User: The target is a MoaD/ThiS family protein from an Alphaproteobacteria bacterium: MATVRFTSALKRFLAAPPAEVAGATVGEALAAVFEARPALRGYVLDDQGALRRHVAVYIGGEAVRDRVKLSDPIGPEDDIYVFQALTGG

The starting binder is a nanobody: QVKLQESGGGLVQPGESLTLSCAVSVRLSSINEMGWYRQAPGKQREMVASIDSGGDTLYLDSVKGRFTVSRDNTKNTVKLQMNSLKPEDTAIYYCNALQPGRLTLGNYWGQGTQVTVSS

In silico complex, binder last:
């Protein structure tokens, strides 16, 4: 099962530590997280189901390539990191 | 090439406090998330506290209310205030920085600092 990790900015929507999820793609993994925590979806995806402009997703150390369909493959040992906007302070 | 240096570890008695500090070699504004992790002998490394560039924090449940993470962008440091320390808090504490780039994620670790709470 892959592990999905969110930044501290989304802490109010985390009922538990990083989510262990099944799925063959990033999109499937995120959908499993949103099924358990529906409030997170709007912070990560836009109305078309693509990653919001301010959101970055990495599989291990590599940025996802398909921000629209989220079709990037994942394996059972992968860490998926979800980041929001880098500006601020 | 982000370098992290922890300080402030030591030996304390139960109920006492310690402040850990992490000096960061780049501006903190370029770092999306800073975290404190710990690893006790024979256990997996676990996240203790994290703070993002906007100041939002996350804590391990067992340390909530006792530990406080903070950042100082002008001094390029991140601190972990540890109050009401317990023997089960004994571990090596590591500073971590996550720096997302366009194609890759920078993931940097310090060398660690020992915290020992006597029983």
């Amino acid at each position: 099962m892959a592990t999905v990790r969110f930044t501290s900015a989304l802490k109010r929507f985390l009922a538990a530590p990083p989510a262990e999820v099944a799925g063959a793609t990033v999109g499937e993994a995120l959908a499993a997280v949103f099924e358990a925590r529906p409030a997170l979806r709007g912070y990560v995806l836009d109305d078309q189901g693509a990653l919001r402009r301010h959101v970055a997703v990495y599989i291990g150390g590599e940025a996802v390539r398909d921000r629209v369909k989220l079709s990037d493959p994942i394996g059972p040992e992968d860490d998926i990191y979800v980041f929001q906007a880098l500006t601020g302070g | 090439q982000v370098k992290l240096q922890e300080s402030g570890g030591g030996l304390v008695q139960p109920g006492e406090s310690l402040t850990l500090s992490c000096a960061v070699s780049v501006r903190l504004s370029s770092i999306n998330e800073m975290g404190w992790y710990r690893q006790a002998p024979g256990k997996q490394r676990e996240m203790v506290a994290s703070i993002d560039s906007g100041g939002d924090t996350l804590y391990l449940d067992s340390v909530k209310g006792r530990f406080t993470v903070s950042r100082d962008n002008t001094k390029n440091t991140v601190k972990l205030q540890m109050n009401s320390l317990k023997p089960e808090d004994t571990a090596i504490y590591y500073c971590n920085a996550l720096q997302p780039g366009r194609l890759t994620l920078g993931n940097y670790w310090g060398q660690g600092t020992q915290v020992t709470v006597s029983s």

Where do they meet?

Model: The nanobody's CDR1 and CDR2 loops meet a helical patch of the target around S8, A9 and K11. CDR3 covers the target's aromatic Y58, Y81 and F83 and the loop bearing G61 and A63. All structures and outcomes here are computed, with effects judged from interface scores rather than experiment. Numbering is sequential along each chain. Mutated positions are the binder's, and the residues they contact are the target's.

User: The first trial makes D to G at position 52 and L to F at 103. What happens?

Model: D52 in CDR2 rests against S8 and hydrogen-bonds to the A9 backbone, while L103 in CDR3 pairs backbones with A63. The mutations are predicted to be advantageous and give the running best. G52 only grazes S8, F103 keeps the backbone bond, and binder E33 gains packing against S8, which may contribute.

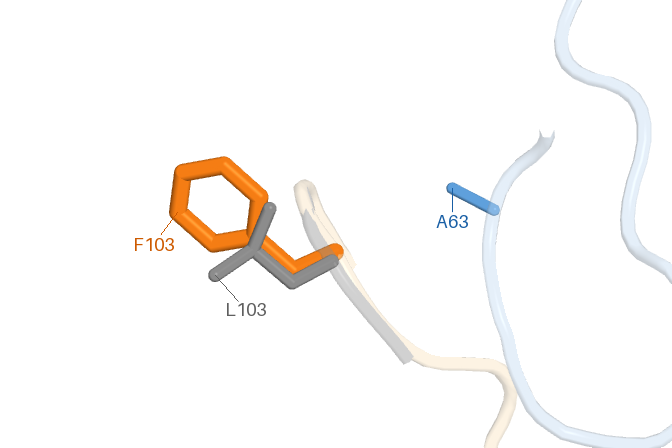
L to F at 103 beside target A63, with the old side chain gray, the new one orange and the target blue. The close-ups each come from a single predicted structure, whose polar contacts are dashed; only those that persist from model to model count as bonds in the text.

User: What about N to S at position 32, G to S at 52 and L to M at 105?

Model: N32 in CDR1 touches F83, G52 grazes S8, and L105 nestles among Y58, G61, Y81 and F83. This variant is inferior to the running best by the score. S32 retains F83, and S52 skims S8 and A9. M105 keeps its backbone bond to G61 but stops packing there, so leucine may fit better.

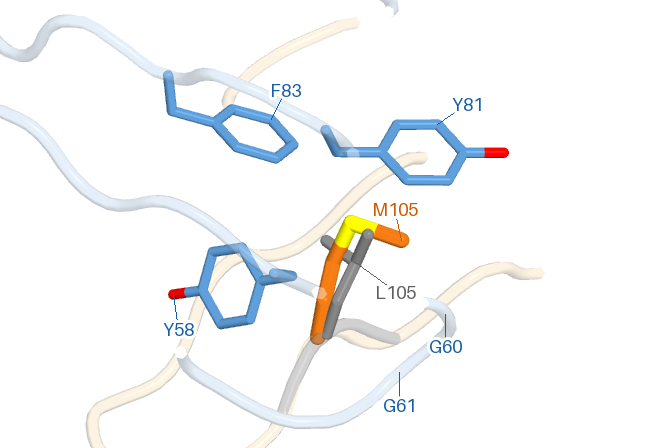
L to M at 105 among target Y58, G61, Y81 and F83.

User: And G to D at position 52 with T to V at 104?

Model: G52 lies near S8, and T104 brushes Y58, G61 and E62. The pair is predicted to diminish binding. D52 does not recover its A9 bond here, perhaps leaving its charge unpartnered, and V104 loses the light E62 contact.

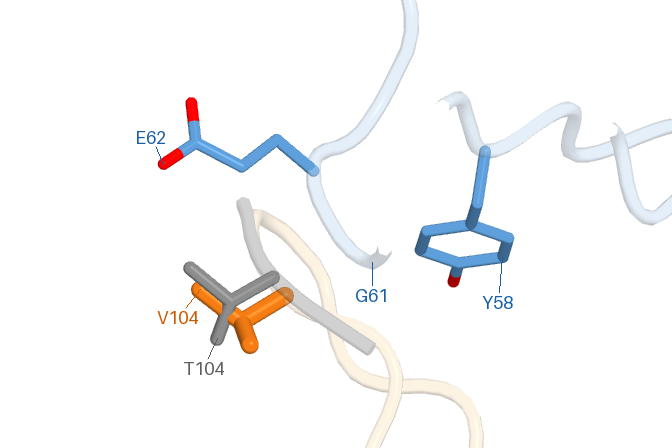
T to V at 104 near target Y58, G61 and E62.

User: Suppose T to V at position 104 comes with E to L at 33?

Model: T104 is peripheral, whereas E33 in CDR1 lies against T7 and S8, hydrogen-bonding to the latter's side chain and backbone. The combination is predicted to be severely damaging. L33 and V104 make only faint contacts, and binder D56 leaves A9. Leucine's side chain cannot hydrogen-bond, a likely cost.

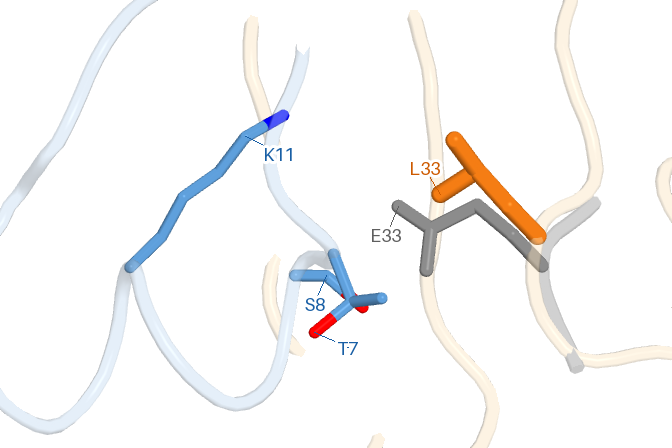
E to L at 33 near target T7, S8 and K11.

User: How do L to R at position 98 and F to Y at 103 fare?

Model: L98 sits against Y81 and F83, and F103 bonds to the A63 backbone. By the score, the result is far inferior. No reliable binding arrangement emerges, though arginine's charge plausibly suits that aromatic surface poorly.

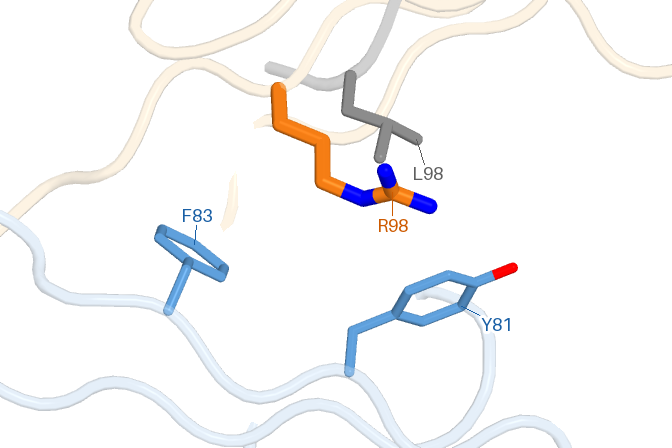
L to R at 98 beside target Y81 and F83.

User: What of N to K at position 32 and G to S at 101?

Model: N32 contacts F83, and the G101 backbone hydrogen-bonds to Y58. These mutations are predicted to be tolerated, with about the same score, so the running best stays. Both contacts persist, suggesting neither requires the original residue.

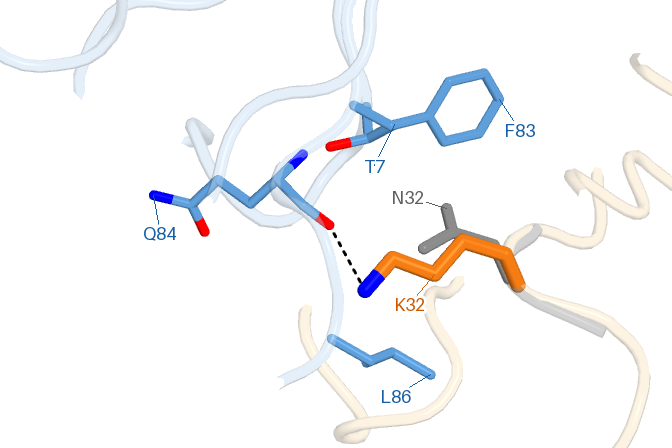
N to K at 32 near target T7, F83, Q84 and L86.

User: Next come S to T at position 50, L to N at 58 and R to Y at 102.

Model: In CDR2, S50 hydrogen-bonds to S8 and L58 leans on K11, while R102 in CDR3 skims A63. Binding is predicted to diminish. All these contacts survive, so they do not explain the decline.

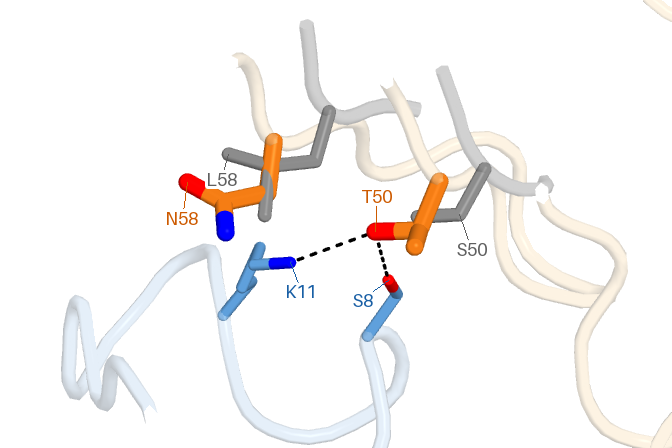
L to N at 58 and S to T at 50 near target S8 and K11.

User: And S to G at position 50, I to V at 51 and P to H at 100?

Model: S50 bonds to S8, I51 brushes it, and P100 lies against Y58 and F83. The set is predicted to be highly damaging, and the binder cannot be placed reliably. Losing both a hydroxyl and proline's rigidity may be responsible.

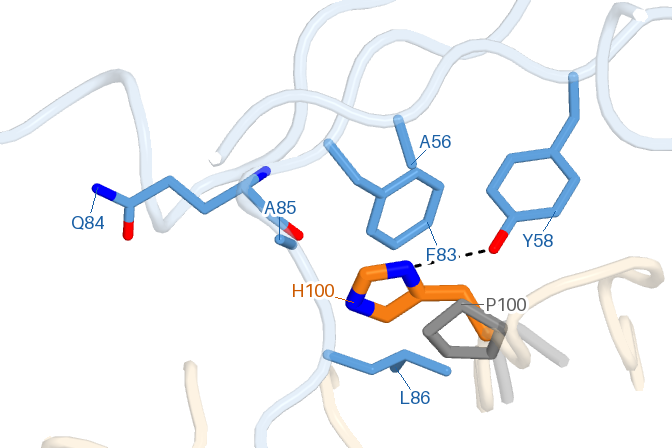
P to H at 100 near target Y58, F83 and L86.

User: What follows from S to N at position 50, G to A at 52 and P to K at 100?

Model: S50 and G52 face S8, and P100 meets Y58 and F83. This design is far inferior by the score. The replacements keep those partners, while binder D56 trades A9 for a salt bridge with R12, which binder L58 also reaches. The contacts offer no clear cause, though lysine may loosen CDR3.

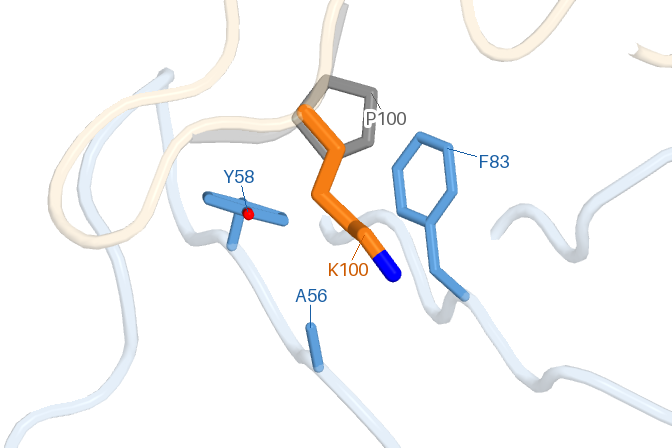
P to K at 100 beside target A56, Y58 and F83.

User: How about L to G at position 98, L to I at 105 and N to H at 107?

Model: Both leucines cover Y81 and F83, and N107 hydrogen-bonds to Y81. The mutations are predicted to diminish binding sharply. With no dependable complex to inspect, lost hydrophobic coverage is only a plausible explanation.

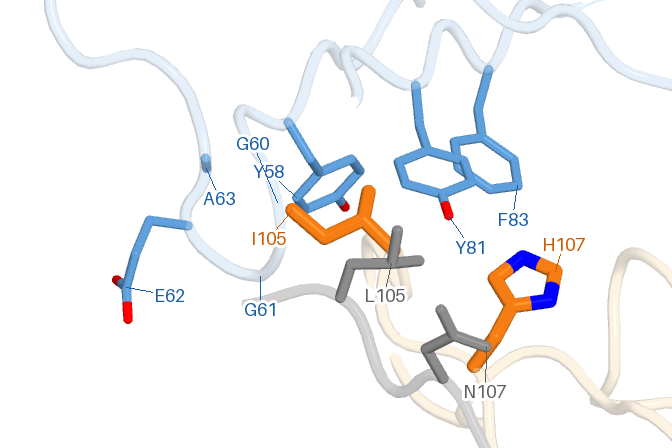
L to I at 105 and N to H at 107, overlaid on the earlier pose near target Y58, Y81 and F83.

User: And D to I at position 56, G to W at 101 and L to N at 105?

Model: D56 touches S8 and A9, G101 bonds to Y58, and L105 occupies the aromatic patch. The trial is predicted to be very damaging, leaving the binder's placement uncertain. Tryptophan may crowd the loop, and polar asparagine is probably a poor substitute for leucine.

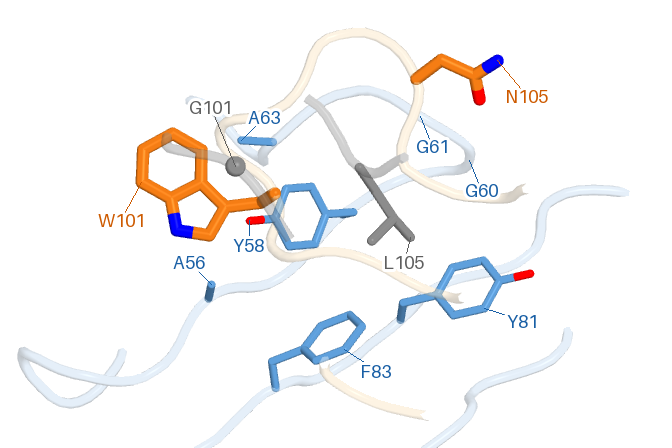
L to N at 105 and G to W at 101, overlaid on the earlier pose near target Y58, G61 and F83.

User: What about N to D at position 32, P to R at 100 and F to G at 103?

Model: N32 and P100 share F83, P100 also meets Y58, and F103 pairs with A63. The score marks this variant as inferior. Those contacts remain and binder G52 gains a backbone bond to S8, but binder S50 and G101 lose their bonds to S8 and Y58, suggesting shifted loops.

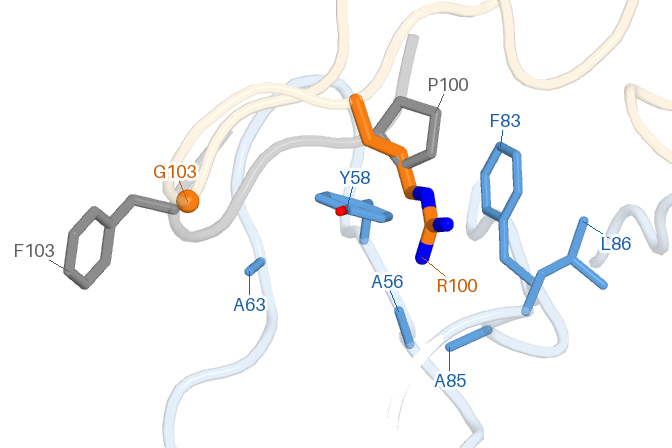
P to R at 100 and F to G at 103 near target Y58, A63 and F83.

User: Consider E to N at position 33, I to G at 51 and D to Y at 56.

Model: All three original residues touch S8, with E33 supplying hydrogen bonds. Predicted binding diminishes greatly, and no trustworthy structure results. The shorter asparagine may not reach S8, while glycine could destabilize CDR2.

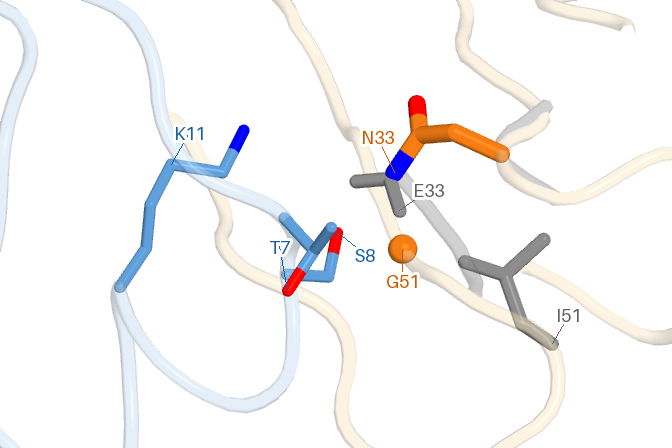
E to N at 33 and I to G at 51, overlaid on the earlier pose near target T7, S8 and K11.

User: How do S to T at position 50, D to W at 56 and P to L at 100 compare?

Model: S50 bonds to S8, D56 meets S8 and A9, and P100 touches Y58 and F83. The variant is much inferior by the score. W56 additionally reaches R12 and L86, and L100 keeps proline's partners. However, T50 loses the S8 bond and binder E33 its S8 packing, which may outweigh the added contact.

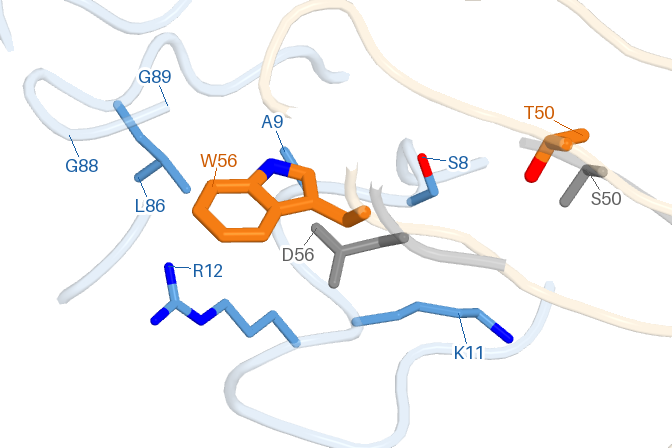
D to W at 56 and S to T at 50 near target S8, A9, R12 and L86.

User: And S to Q at position 50 with L to I at 105?

Model: S50 hydrogen-bonds to S8, and L105 contacts G61 and the aromatic patch. Together the mutations are predicted to be strongly damaging. I105 preserves its contacts, but Q50 merely brushes F6 and S8. Binder G52 and D56 gain backbone bonds to S8, so the longer glutamine may force an unfavorable rearrangement.

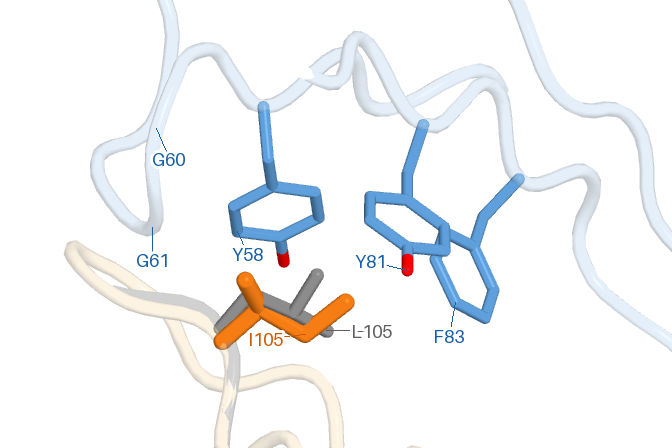
L to I at 105 among target Y58, G61, Y81 and F83.

User: What of G to D at position 52, L to Y at 58 and L to M at 98?

Model: G52 grazes S8, L58 touches K11, and L98 covers Y81 and F83. The trio is predicted to boost binding and becomes the running best. Binder Y58 spans K11, R12 and P17, D52 regains its S8 packing and A9 bond, and M98 keeps both aromatic partners. Binder S50 adds a hydrogen bond to K11, and the I51 backbone adds one to S8. Tyrosine's broad ring and the richer polar network probably help, though no mutation is isolated.

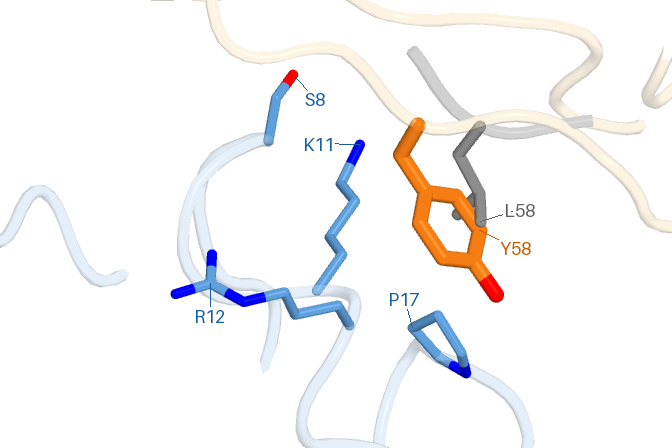
L to Y at 58 beside target S8, K11, R12 and P17.

User: From there, what do D to G at position 52, F to Y at 103 and T to D at 104 do?

Model: D52 engages S8 and A9, F103 pairs with A63, and T104 skims Y58, G61 and E62. They are predicted to be severely damaging, with no credible complex. D104 might repel E62, and glycine cannot supply aspartate's side-chain bond.

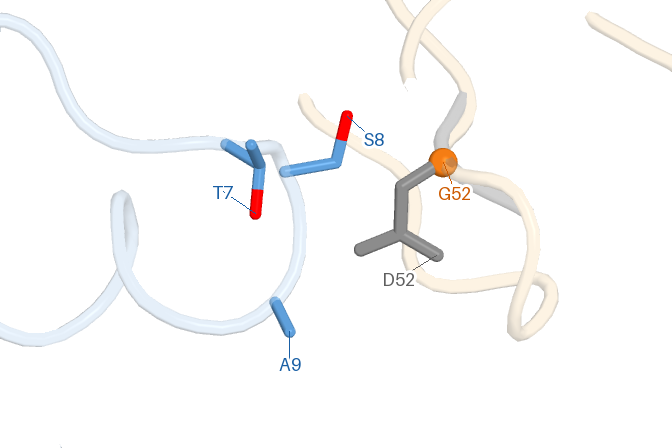
D to G at 52, overlaid on the earlier pose near target T7, S8 and A9.

User: And Y to W at position 58, M to V at 98 and F to L at 103?

Model: Binder Y58 covers K11, R12 and P17, M98 meets Y81 and F83, and F103 bonds to A63. By the score, this is far inferior to the running best. L103 keeps its bond, but W58 loses R12, V98 loses Y81, and binder P100 loses a contact with L86. Reduced packing is the likely cause.

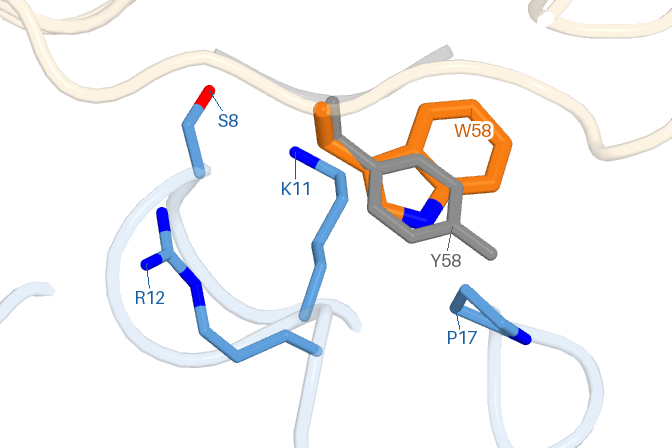
Y to W at 58 beside target S8, K11, R12 and P17.

User: What about E to Y at position 33, P to R at 100 and T to P at 104?

Model: E33 now has a salt bridge to K11 besides its T7 and S8 contacts. P100 touches Y58, F83 and L86, and T104 brushes the G61 loop. The mutations are predicted to diminish binding steeply. The binder has no convincing placement, possibly because its polar anchor is gone and moving the proline reshapes CDR3.

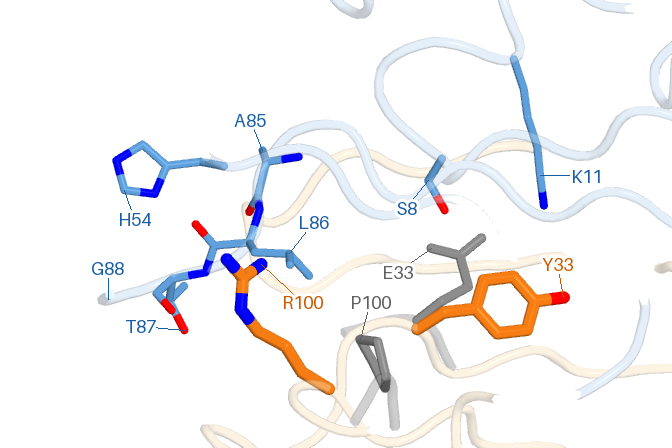
E to Y at 33 and P to R at 100, overlaid on the earlier pose near target S8, K11 and L86.

User: Which design is best overall?

Model: The design from trial 16, which is far superior to the start by the score: QVKLQESGGGLVQPGESLTLSCAVSVRLSSINEMGWYRQAPGKQREMVASIDSGGDTYYLDSVKGRFTVSRDNTKNTVKLQMNSLKPEDTAIYYCNAMQPGRFTLGNYWGQGTQVTVSS

It carries L to Y at position 58, L to M at 98 and L to F at 103, with position 52 back to D. Its interface is predicted with confidence.

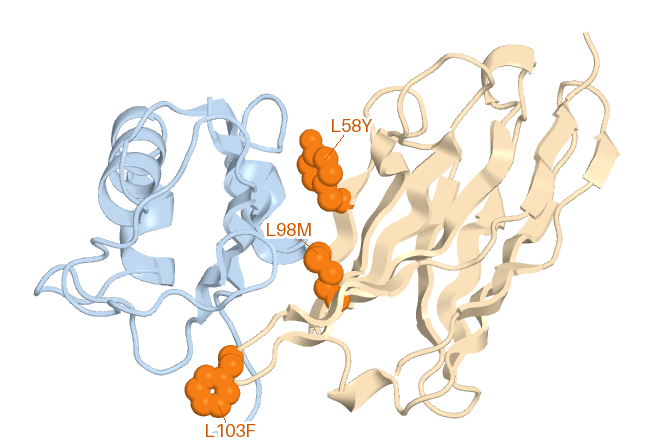
The final complex, with the target pale blue, the binder pale orange and side chains that differ from the start as orange spheres.

User: What does this target want from a binder?

Model: At the target's helix, the predictions favor a polar network around S8 and K11, built from glutamate at binder position 33 and a small serine at 50, with tyrosine at 58 reaching R12 and P17. Aspartate and glycine at 52 each appear in an improved design, so that choice seems to depend on context.

Against target Y58, Y81 and F83, they favor methionine or leucine at 98, proline at 100 and leucine at 105. Backbone bonds from binder positions 101, 103 and 105 hold CDR3 to target Y58, A63 and G61.

They argue against replacing binder E33 or P100, enlarging S50, putting bulky hydrophobic residues at 56, or placing short or charged residues at 98. Because every trial combines mutations, these preferences remain inferences.